The starting design is a 126-residue nanobody that lies against the helices of its target, the bacterial large ribosomal subunit protein uL29, mainly through its CDR3 loop.

Target sequence: MAKKAQDYRQLDDARLDHEINEAYRALFTLRFQHASRQLENYRALREARRTIARLRTIKRERQLAALAEQEKAHG

Starting design: EVQLVESGGGLVQAGGSLRLFCAASGFTFSDYTMAWLRQAPGKRREWVADIKGDGSTNYADSVKDRFTISRDNAKNTVSLQMNSLKPEDTAIYFCARLFFFGSRGGGKDPDFYPYWGQGTQVTVSS

Backbone model:
Amino acid sequence: MAKKAQDYRQLDDARLDHEINEAYRALFTLRFQHASRQLENYRALREARRTIARLRTIKRERQLAALAEQEKAHG
Amino acid sequence: EVQLVESGGGLVQAGGSLRLFCAASGFTFSDYTMAWLRQAPGKRREWVADIKGDGSTNYADSVKDRFTISRDNAKNTVSLQMNSLKPEDTAIYFCARLFFFGSRGGGKDPDFYPYWGQGTQVTVSS
Repeated sequence: MAKKAQDYRQLDDARLDHEINEAYRALFTLRFQHASRQLENYRALREARRTIARLRTIKRERQLAALAEQEKAHG
Repeated sequence: EVQLVESGGGLVQAGGSLRLFCAASGFTFSDYTMAWLRQAPGKRREWVADIKGDGSTNYADSVKDRFTISRDNAKNTVSLQMNSLKPEDTAIYFCARLFFFGSRGGGKDPDFYPYWGQGTQVTVSS
């Protein structure tokens, strides 16, 4: 079975960008529900923020790897 | 955008059965845990059942062995078969999606389901 962190790493670049946008939309929705008192605890907000951080870290890693491959190909 | 549309609610006598349906769109359906939540008048939303993308299921103790959640990933639908209905099952039932597919928390916590439809009313008379 894939590990939790590896589940996000299996997304291709287009899907990763899409899911980052979706994670921000989910965070906005949770913030609205908190402001309207529909959300009773902060666990969902914390997990949404953690999810965004994980996805953004994967994106930065891919950007750095892509730069390294470009330098190698031109070198 | 996430869109969820419930149907199949109605009035039924105690001991009867109903089947609820949910049509989903706007996301990669097979990746996300889906749930049924319910809200009785004057009460907070309650998690009833969930089903992961792989088909594995969990149920609240109050509905276990009476309700069956299922999904059709080809049609982007979720169903809830409700048997042996009781007056305390009276509520608005919402189809809901977990906030994100890789979340570790929130399977049984309604706060982790920020997307839900308009709901469908189920009324069980004695």

All structures and binding effects here are computed, and none is measured. Residues are numbered sequentially along each chain, without an antibody numbering scheme.

In CDR3, F99, F100, F101 and F112 form an aromatic surface against the target, while D109 and D111 make polar contacts around target E40, N41 and R43. In CDR1, T28 and D31 meet target R15, and Y32 hydrogen-bonds to target E19. Framework residues R44 and W116 also make contact. Each mutant is built from the best design so far, the incumbent, and compared with it.

Would F101D with G102A be considered an affinity-maturing change?

Prediction: No, it erodes affinity sharply. Binder F101 rests against target Y8, L11 and E19, whereas the mutant cannot be placed reliably. Putting aspartate beside a hydrophobic patch and a glutamate is a plausible cause, though the added methyl at binder position 102 may share the blame.

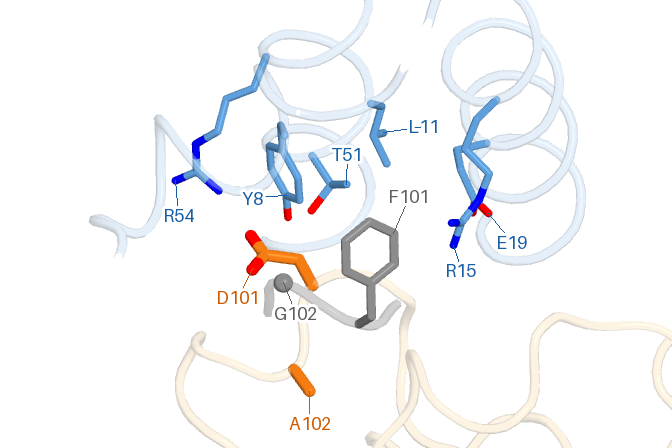
F101D and G102A laid onto the earlier pose, with old side chains gray, new ones orange, and target Y8, L11, R15, E19, T51 and R54 blue. The close-ups each come from a single predicted structure, whose polar contacts are dashed; the discussion ignores those that don't recur across predictions.

Is F100V with F112V expected to increase affinity for the target?

Prediction: No; a large decrease is expected. Binder F100 touches target Y8, E19, A23, T51 and L55, and binder F112 covers target R43, A44 and E47. The mutant has no dependable pose. Short, branched valines probably cannot span these surfaces, but the two effects cannot be separated.

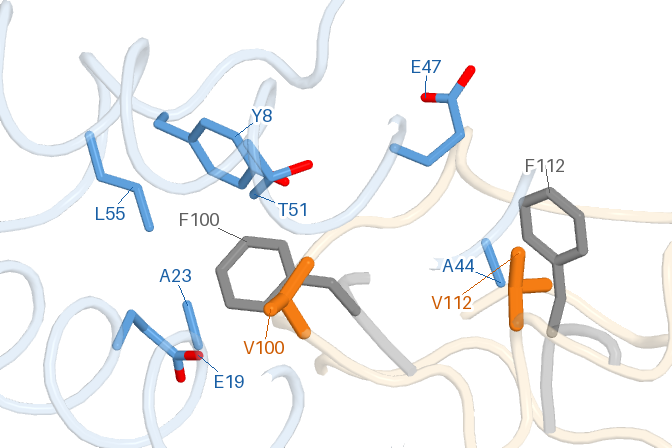
F100V and F112V with target Y8, E19, A23, A44, E47, T51 and L55.

Is T28Y with F100M affinity-enhancing, affinity-reducing or affinity-neutral?

Prediction: Affinity-enhancing, and this mutant becomes the incumbent. Binder Y28 keeps the contact with target R15 and adds H18, both good partners for an aromatic ring. The flexible M100 retains target A23 and T51, trading Y8, E19 and L55 for E22. Elsewhere, binder R97 gains a salt bridge to target E22, and the G102 backbone gains a hydrogen bond to target R54. This mutant alone cannot apportion the credit.

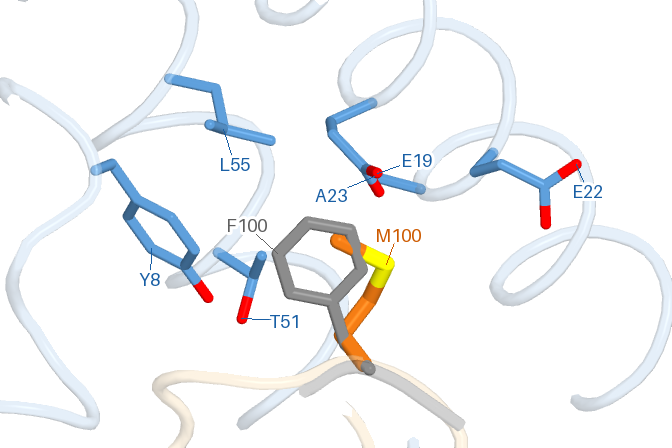
F100M among target Y8, E19, E22, A23, T51 and L55.

True or false: compared with the incumbent, Y28T changes binding very little?

Prediction: False; binding deteriorates greatly. This reversion removes the ring lying against target R15 and H18, and the binder's placement becomes uncertain. Tyrosine therefore matters when binder M100 is present, and nothing here shows that methionine helps by itself.

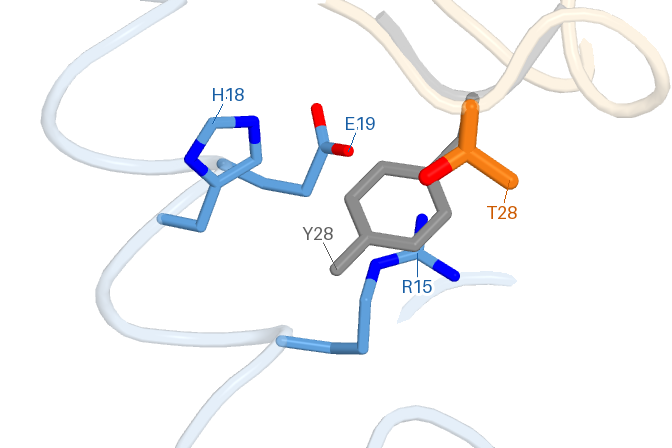
Y28T beside target R15, H18 and E19.

What is the expected affinity change for the F99Y mutant?

Prediction: A large decrease. Tyrosine meets target L30, E47 and A48 just as phenylalanine does, but binder G102 loses its bond to target R54, and binder D31 comes near the like-charged target E19. The hydroxyl may be hard to accommodate, nudging the rest of the interface.

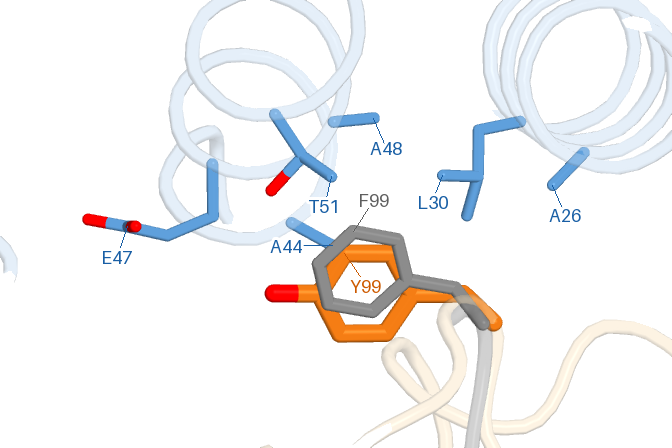
F99Y with target A26, L30, A44, E47, A48 and T51.

Would S103Q disrupt binding to the target?

Prediction: Yes, binding is severely disrupted. Binder S103 only grazes the target, and glutamine finds no lasting contact. Yet binder G102 loses its bond to target R54, and binder Y115 lets go of target A26. The small serine may support the loop shape that positions other residues.

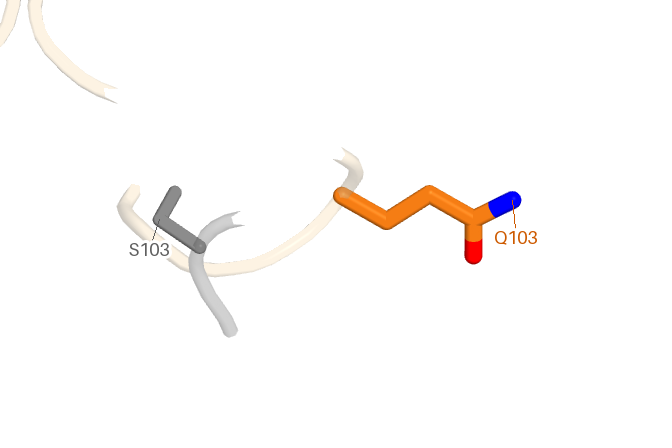
S103Q, with the old binder laid onto the new pose and no target residue near enough to draw.

Would G102Y count as an affinity-maturing change?

Prediction: No, it erodes affinity heavily. The backbone of binder G102 hydrogen-bonds to target R54 and the backbone of target A5, whereas tyrosine merely brushes target Y8. Glycine permits close approaches and unusual backbone angles, which these bonds may require.

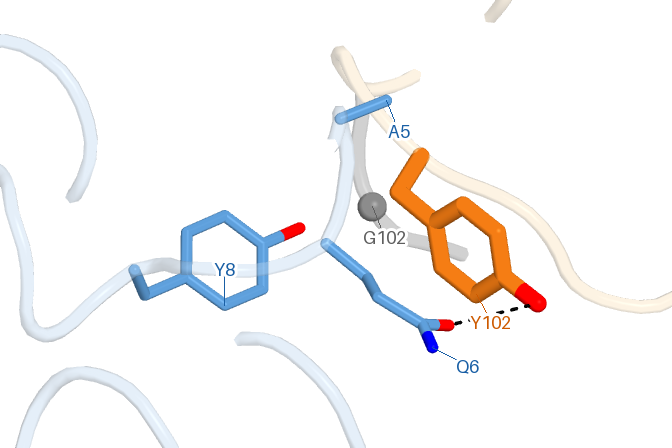
G102Y near target A5, Q6 and Y8.

Is Y28L with F99T expected to increase affinity?

Prediction: No; a steep decrease is expected. The binder gives up one ring against target R15 and H18 and another against target L30, E47 and A48, and no reliable pose emerges. Lost packing area is a likely explanation, although either edit could dominate.

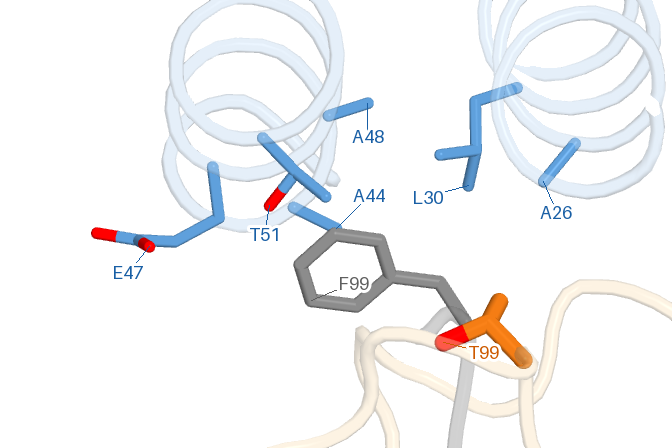
F99T with target A26, L30, A44, E47, A48 and T51.

How would you categorise D31Y with G102E: affinity-enhancing, affinity-reducing or affinity-neutral?

Prediction: Strongly affinity-reducing. Binder Y31 lies against target L11 and R15 and forms hydrogen bonds with Q6 and R15, while binder E102 touches target Q6. These contacts apparently fail to repay the loss of the aspartate's salt bridge to target R15 and the glycine's bonds to target A5 and R54.

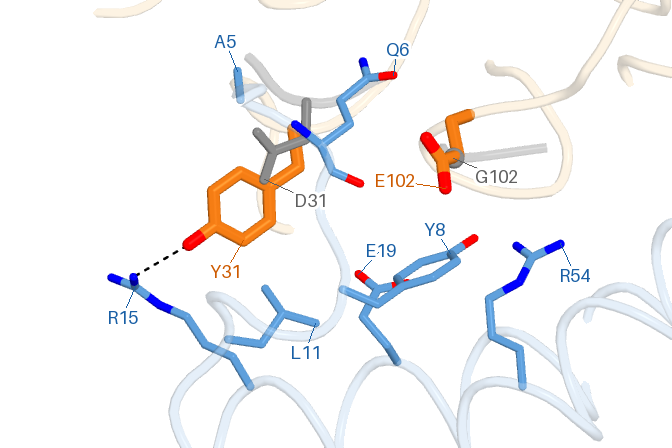
D31Y and G102E with target A5, Q6, Y8, L11, R15, E19 and R54.

True or false: compared with the incumbent, F99H changes binding very little?

Prediction: False; binding deteriorates badly. The binder adopts a different pose, in which histidine only skims target E22 and the packing against target L30, E47 and A48 is gone. A smaller, more polar ring seems a poor match for this largely nonpolar patch.

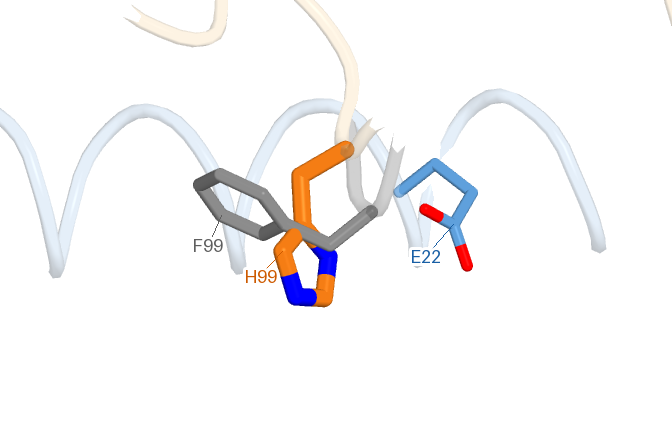
F99H near target E22, with the old binder laid onto the new pose.

What affinity change is expected for Y28M with G102W?

Prediction: A large decrease. Binder M28 keeps target R15 but misses H18. Tryptophan spreads across target Q6, D7, Y8 and L11, yet lacks the glycine's backbone bonds, and binder R44 and D111 each lose a contact with target E40. Extra bulk at one end of the interface may unsettle the other, though neither edit is isolated.

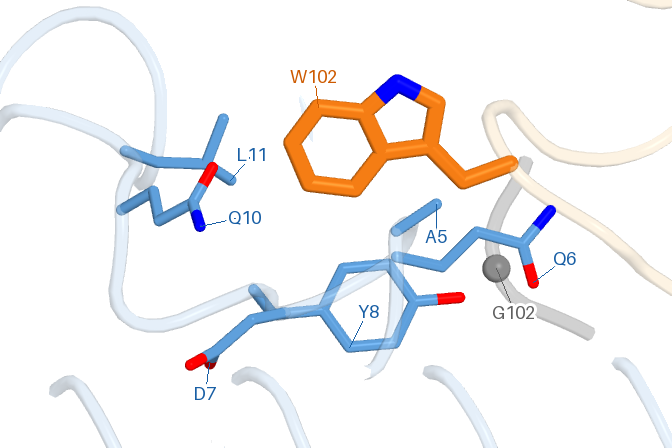
G102W against target A5, Q6, D7, Y8, Q10 and L11.

Would F99Y with D109R disrupt binding?

Prediction: Yes, binding is greatly disrupted. Binder D109 hydrogen-bonds to target N41 and pairs with target R43, and arginine does neither. The pose shifts, leaving binder Y99 on target L30 and A44. A positive charge near target R43 is plausibly unfavorable, but F99Y already does poorly alone, so the cost of D109R is unclear.

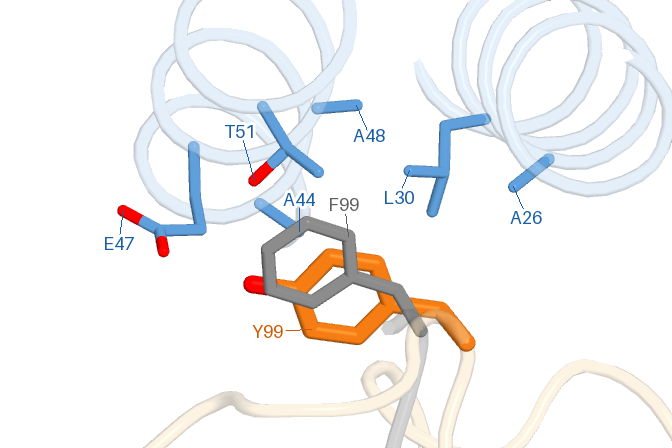
F99Y amid target A26, L30, A44, E47, A48 and T51.

Would F99Y with F101Y be considered affinity-maturing?

Prediction: No, it erodes affinity sharply. Binder Y101 preserves the packing against target Y8, L11 and E19 and the backbone bond to Y8. However, binder Y99 loses target L30, and binder G102 again loses target R54. F99Y could account for the result, leaving F101Y an open question.

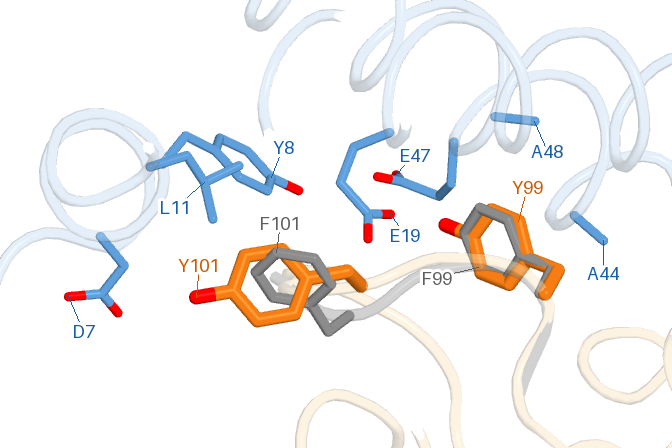
F101Y and F99Y with target D7, Y8, L11, E19, A44, E47 and A48.

Is Y115W expected to increase the binder's affinity?

Prediction: No; a decrease is expected, though a milder one than the earlier losses. Binder Y115 sits on target A26 and hydrogen-bonds to its backbone. Tryptophan drops that bond and extends to target R25, while binder G102 loses its bond to target R54. The larger ring may displace the loop.

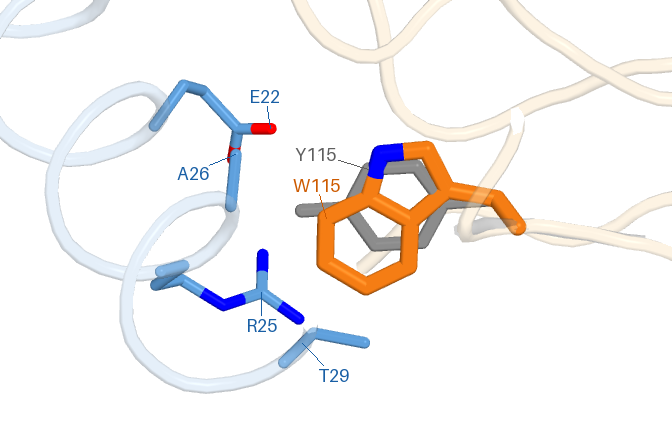
Y115W beside target E22, R25, A26 and T29.

Is F101M with F112T affinity-enhancing, affinity-reducing or affinity-neutral?

Prediction: Affinity-reducing, by a wide margin. The binder's rings against target Y8, L11 and E19 and against target R43, A44 and E47 both disappear, and the mutant has no trustworthy pose. This fits a need for broad hydrophobic side chains, without showing which position matters more.

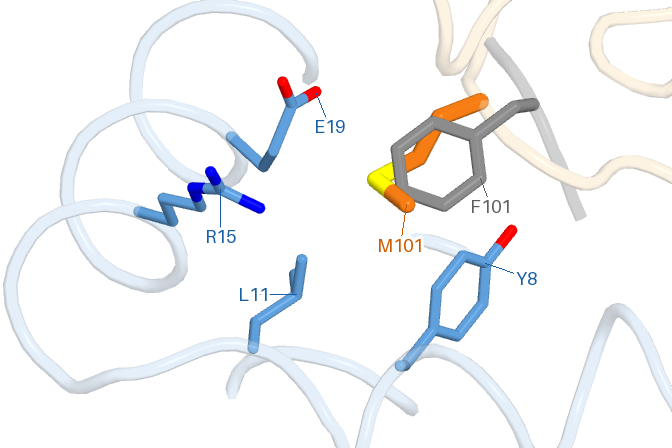
F101M with target Y8, L11, R15 and E19.

True or false: compared with the incumbent, Y115F changes binding very little?

Prediction: False; binding improves, and this mutant becomes the incumbent. Phenylalanine stays on target A26 but gives up the hydrogen bond to its backbone. The contacts alone do not explain the gain. Perhaps the hydroxyl costs more in lost hydration than its bond returns, and phenylalanine removes it without adding tryptophan's bulk.

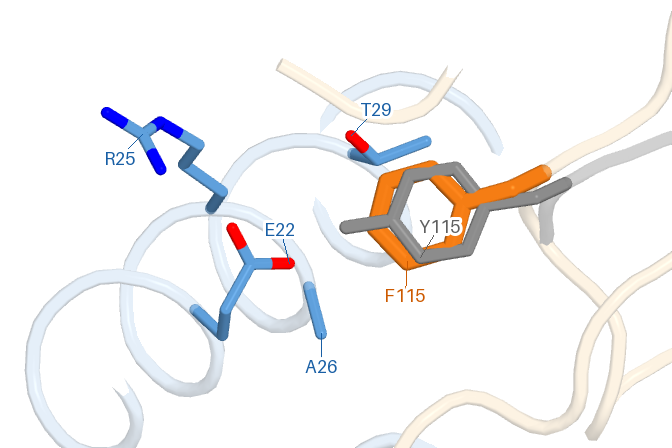
Y115F beside target E22, R25, A26 and T29.

What is the expected affinity change for Y28T with F99W?

Prediction: A large decrease. Binder T28 makes no persistent contact in place of the tyrosine's. Binder W99 exchanges target L30 for A26 and T51, while binder M100 leaves target E22 and A23. The larger ring may rearrange the loop, but Y28T is already damaging in the previous incumbent, so tryptophan's share is uncertain.

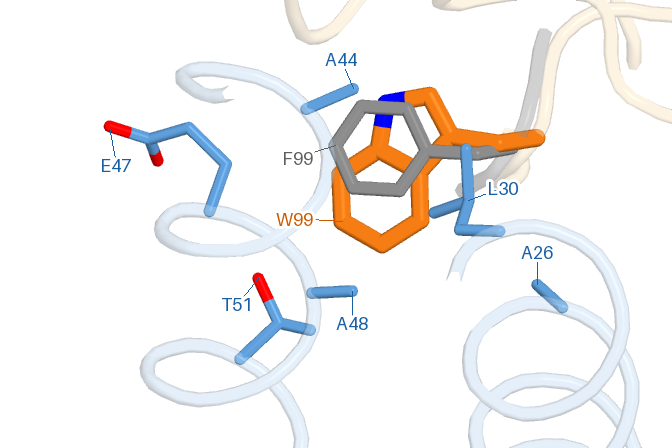
F99W with target A26, L30, A44, E47, A48 and T51.

Would Y28E disrupt binding to the target?

Prediction: Yes, binding is severely disrupted. Glutamate looks like a natural partner for target R15, but it touches that residue without forming a salt bridge and loses target H18. As with threonine, the likely missing feature is a flat ring that spans both.

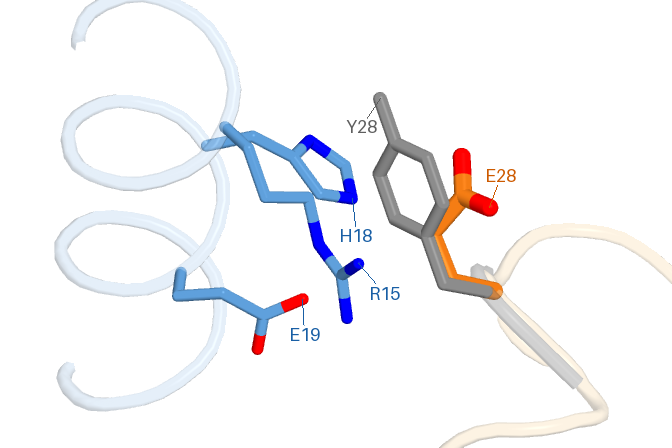
Y28E beside target R15, H18 and E19.

The best design overall carries T28Y, F100M and Y115F. It is predicted to bind far better than the starting design, with moderate confidence in the modelled interface.

Final design: EVQLVESGGGLVQAGGSLRLFCAASGFYFSDYTMAWLRQAPGKRREWVADIKGDGSTNYADSVKDRFTISRDNAKNTVSLQMNSLKPEDTAIYFCARLFMFGSRGGGKDPDFYPFWGQGTQVTVSS

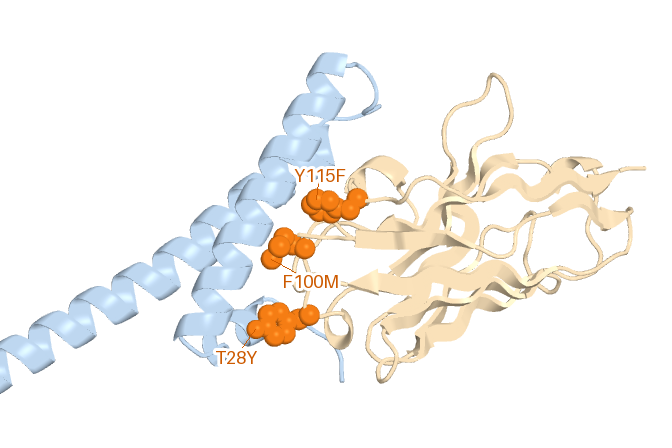
The final complex, with the target pale blue, the binder pale orange and the side chains that differ from the start as orange spheres.

For this target, the predictions favor closely fitted hydrophobic side chains along the helices. The clearest preferences in the binder are tyrosine at 28, spanning target R15 and H18; phenylalanine at 99, against target L30, E47 and A48; and phenylalanine at 115, on target A26. Methionine serves at binder position 100 when Y28 accompanies it. Binder F101 and F112 also appear worth keeping, although that evidence comes only from paired edits.

Around this core, the predictions favor glycine at 102 and serine at 103, which seem to let the binder's backbone reach target R54. The best design also keeps salt bridges from binder D31, R44, R97 and D109 to target R15, E40, E22 and R43, respectively, though none is tested alone. The changes to avoid are polar rings at 99, nonaromatic residues at 28, larger side chains at 102 and 103, and tryptophan at 115. New local contacts are a poor guide to predicted affinity when they come at the expense of contacts the binder already makes.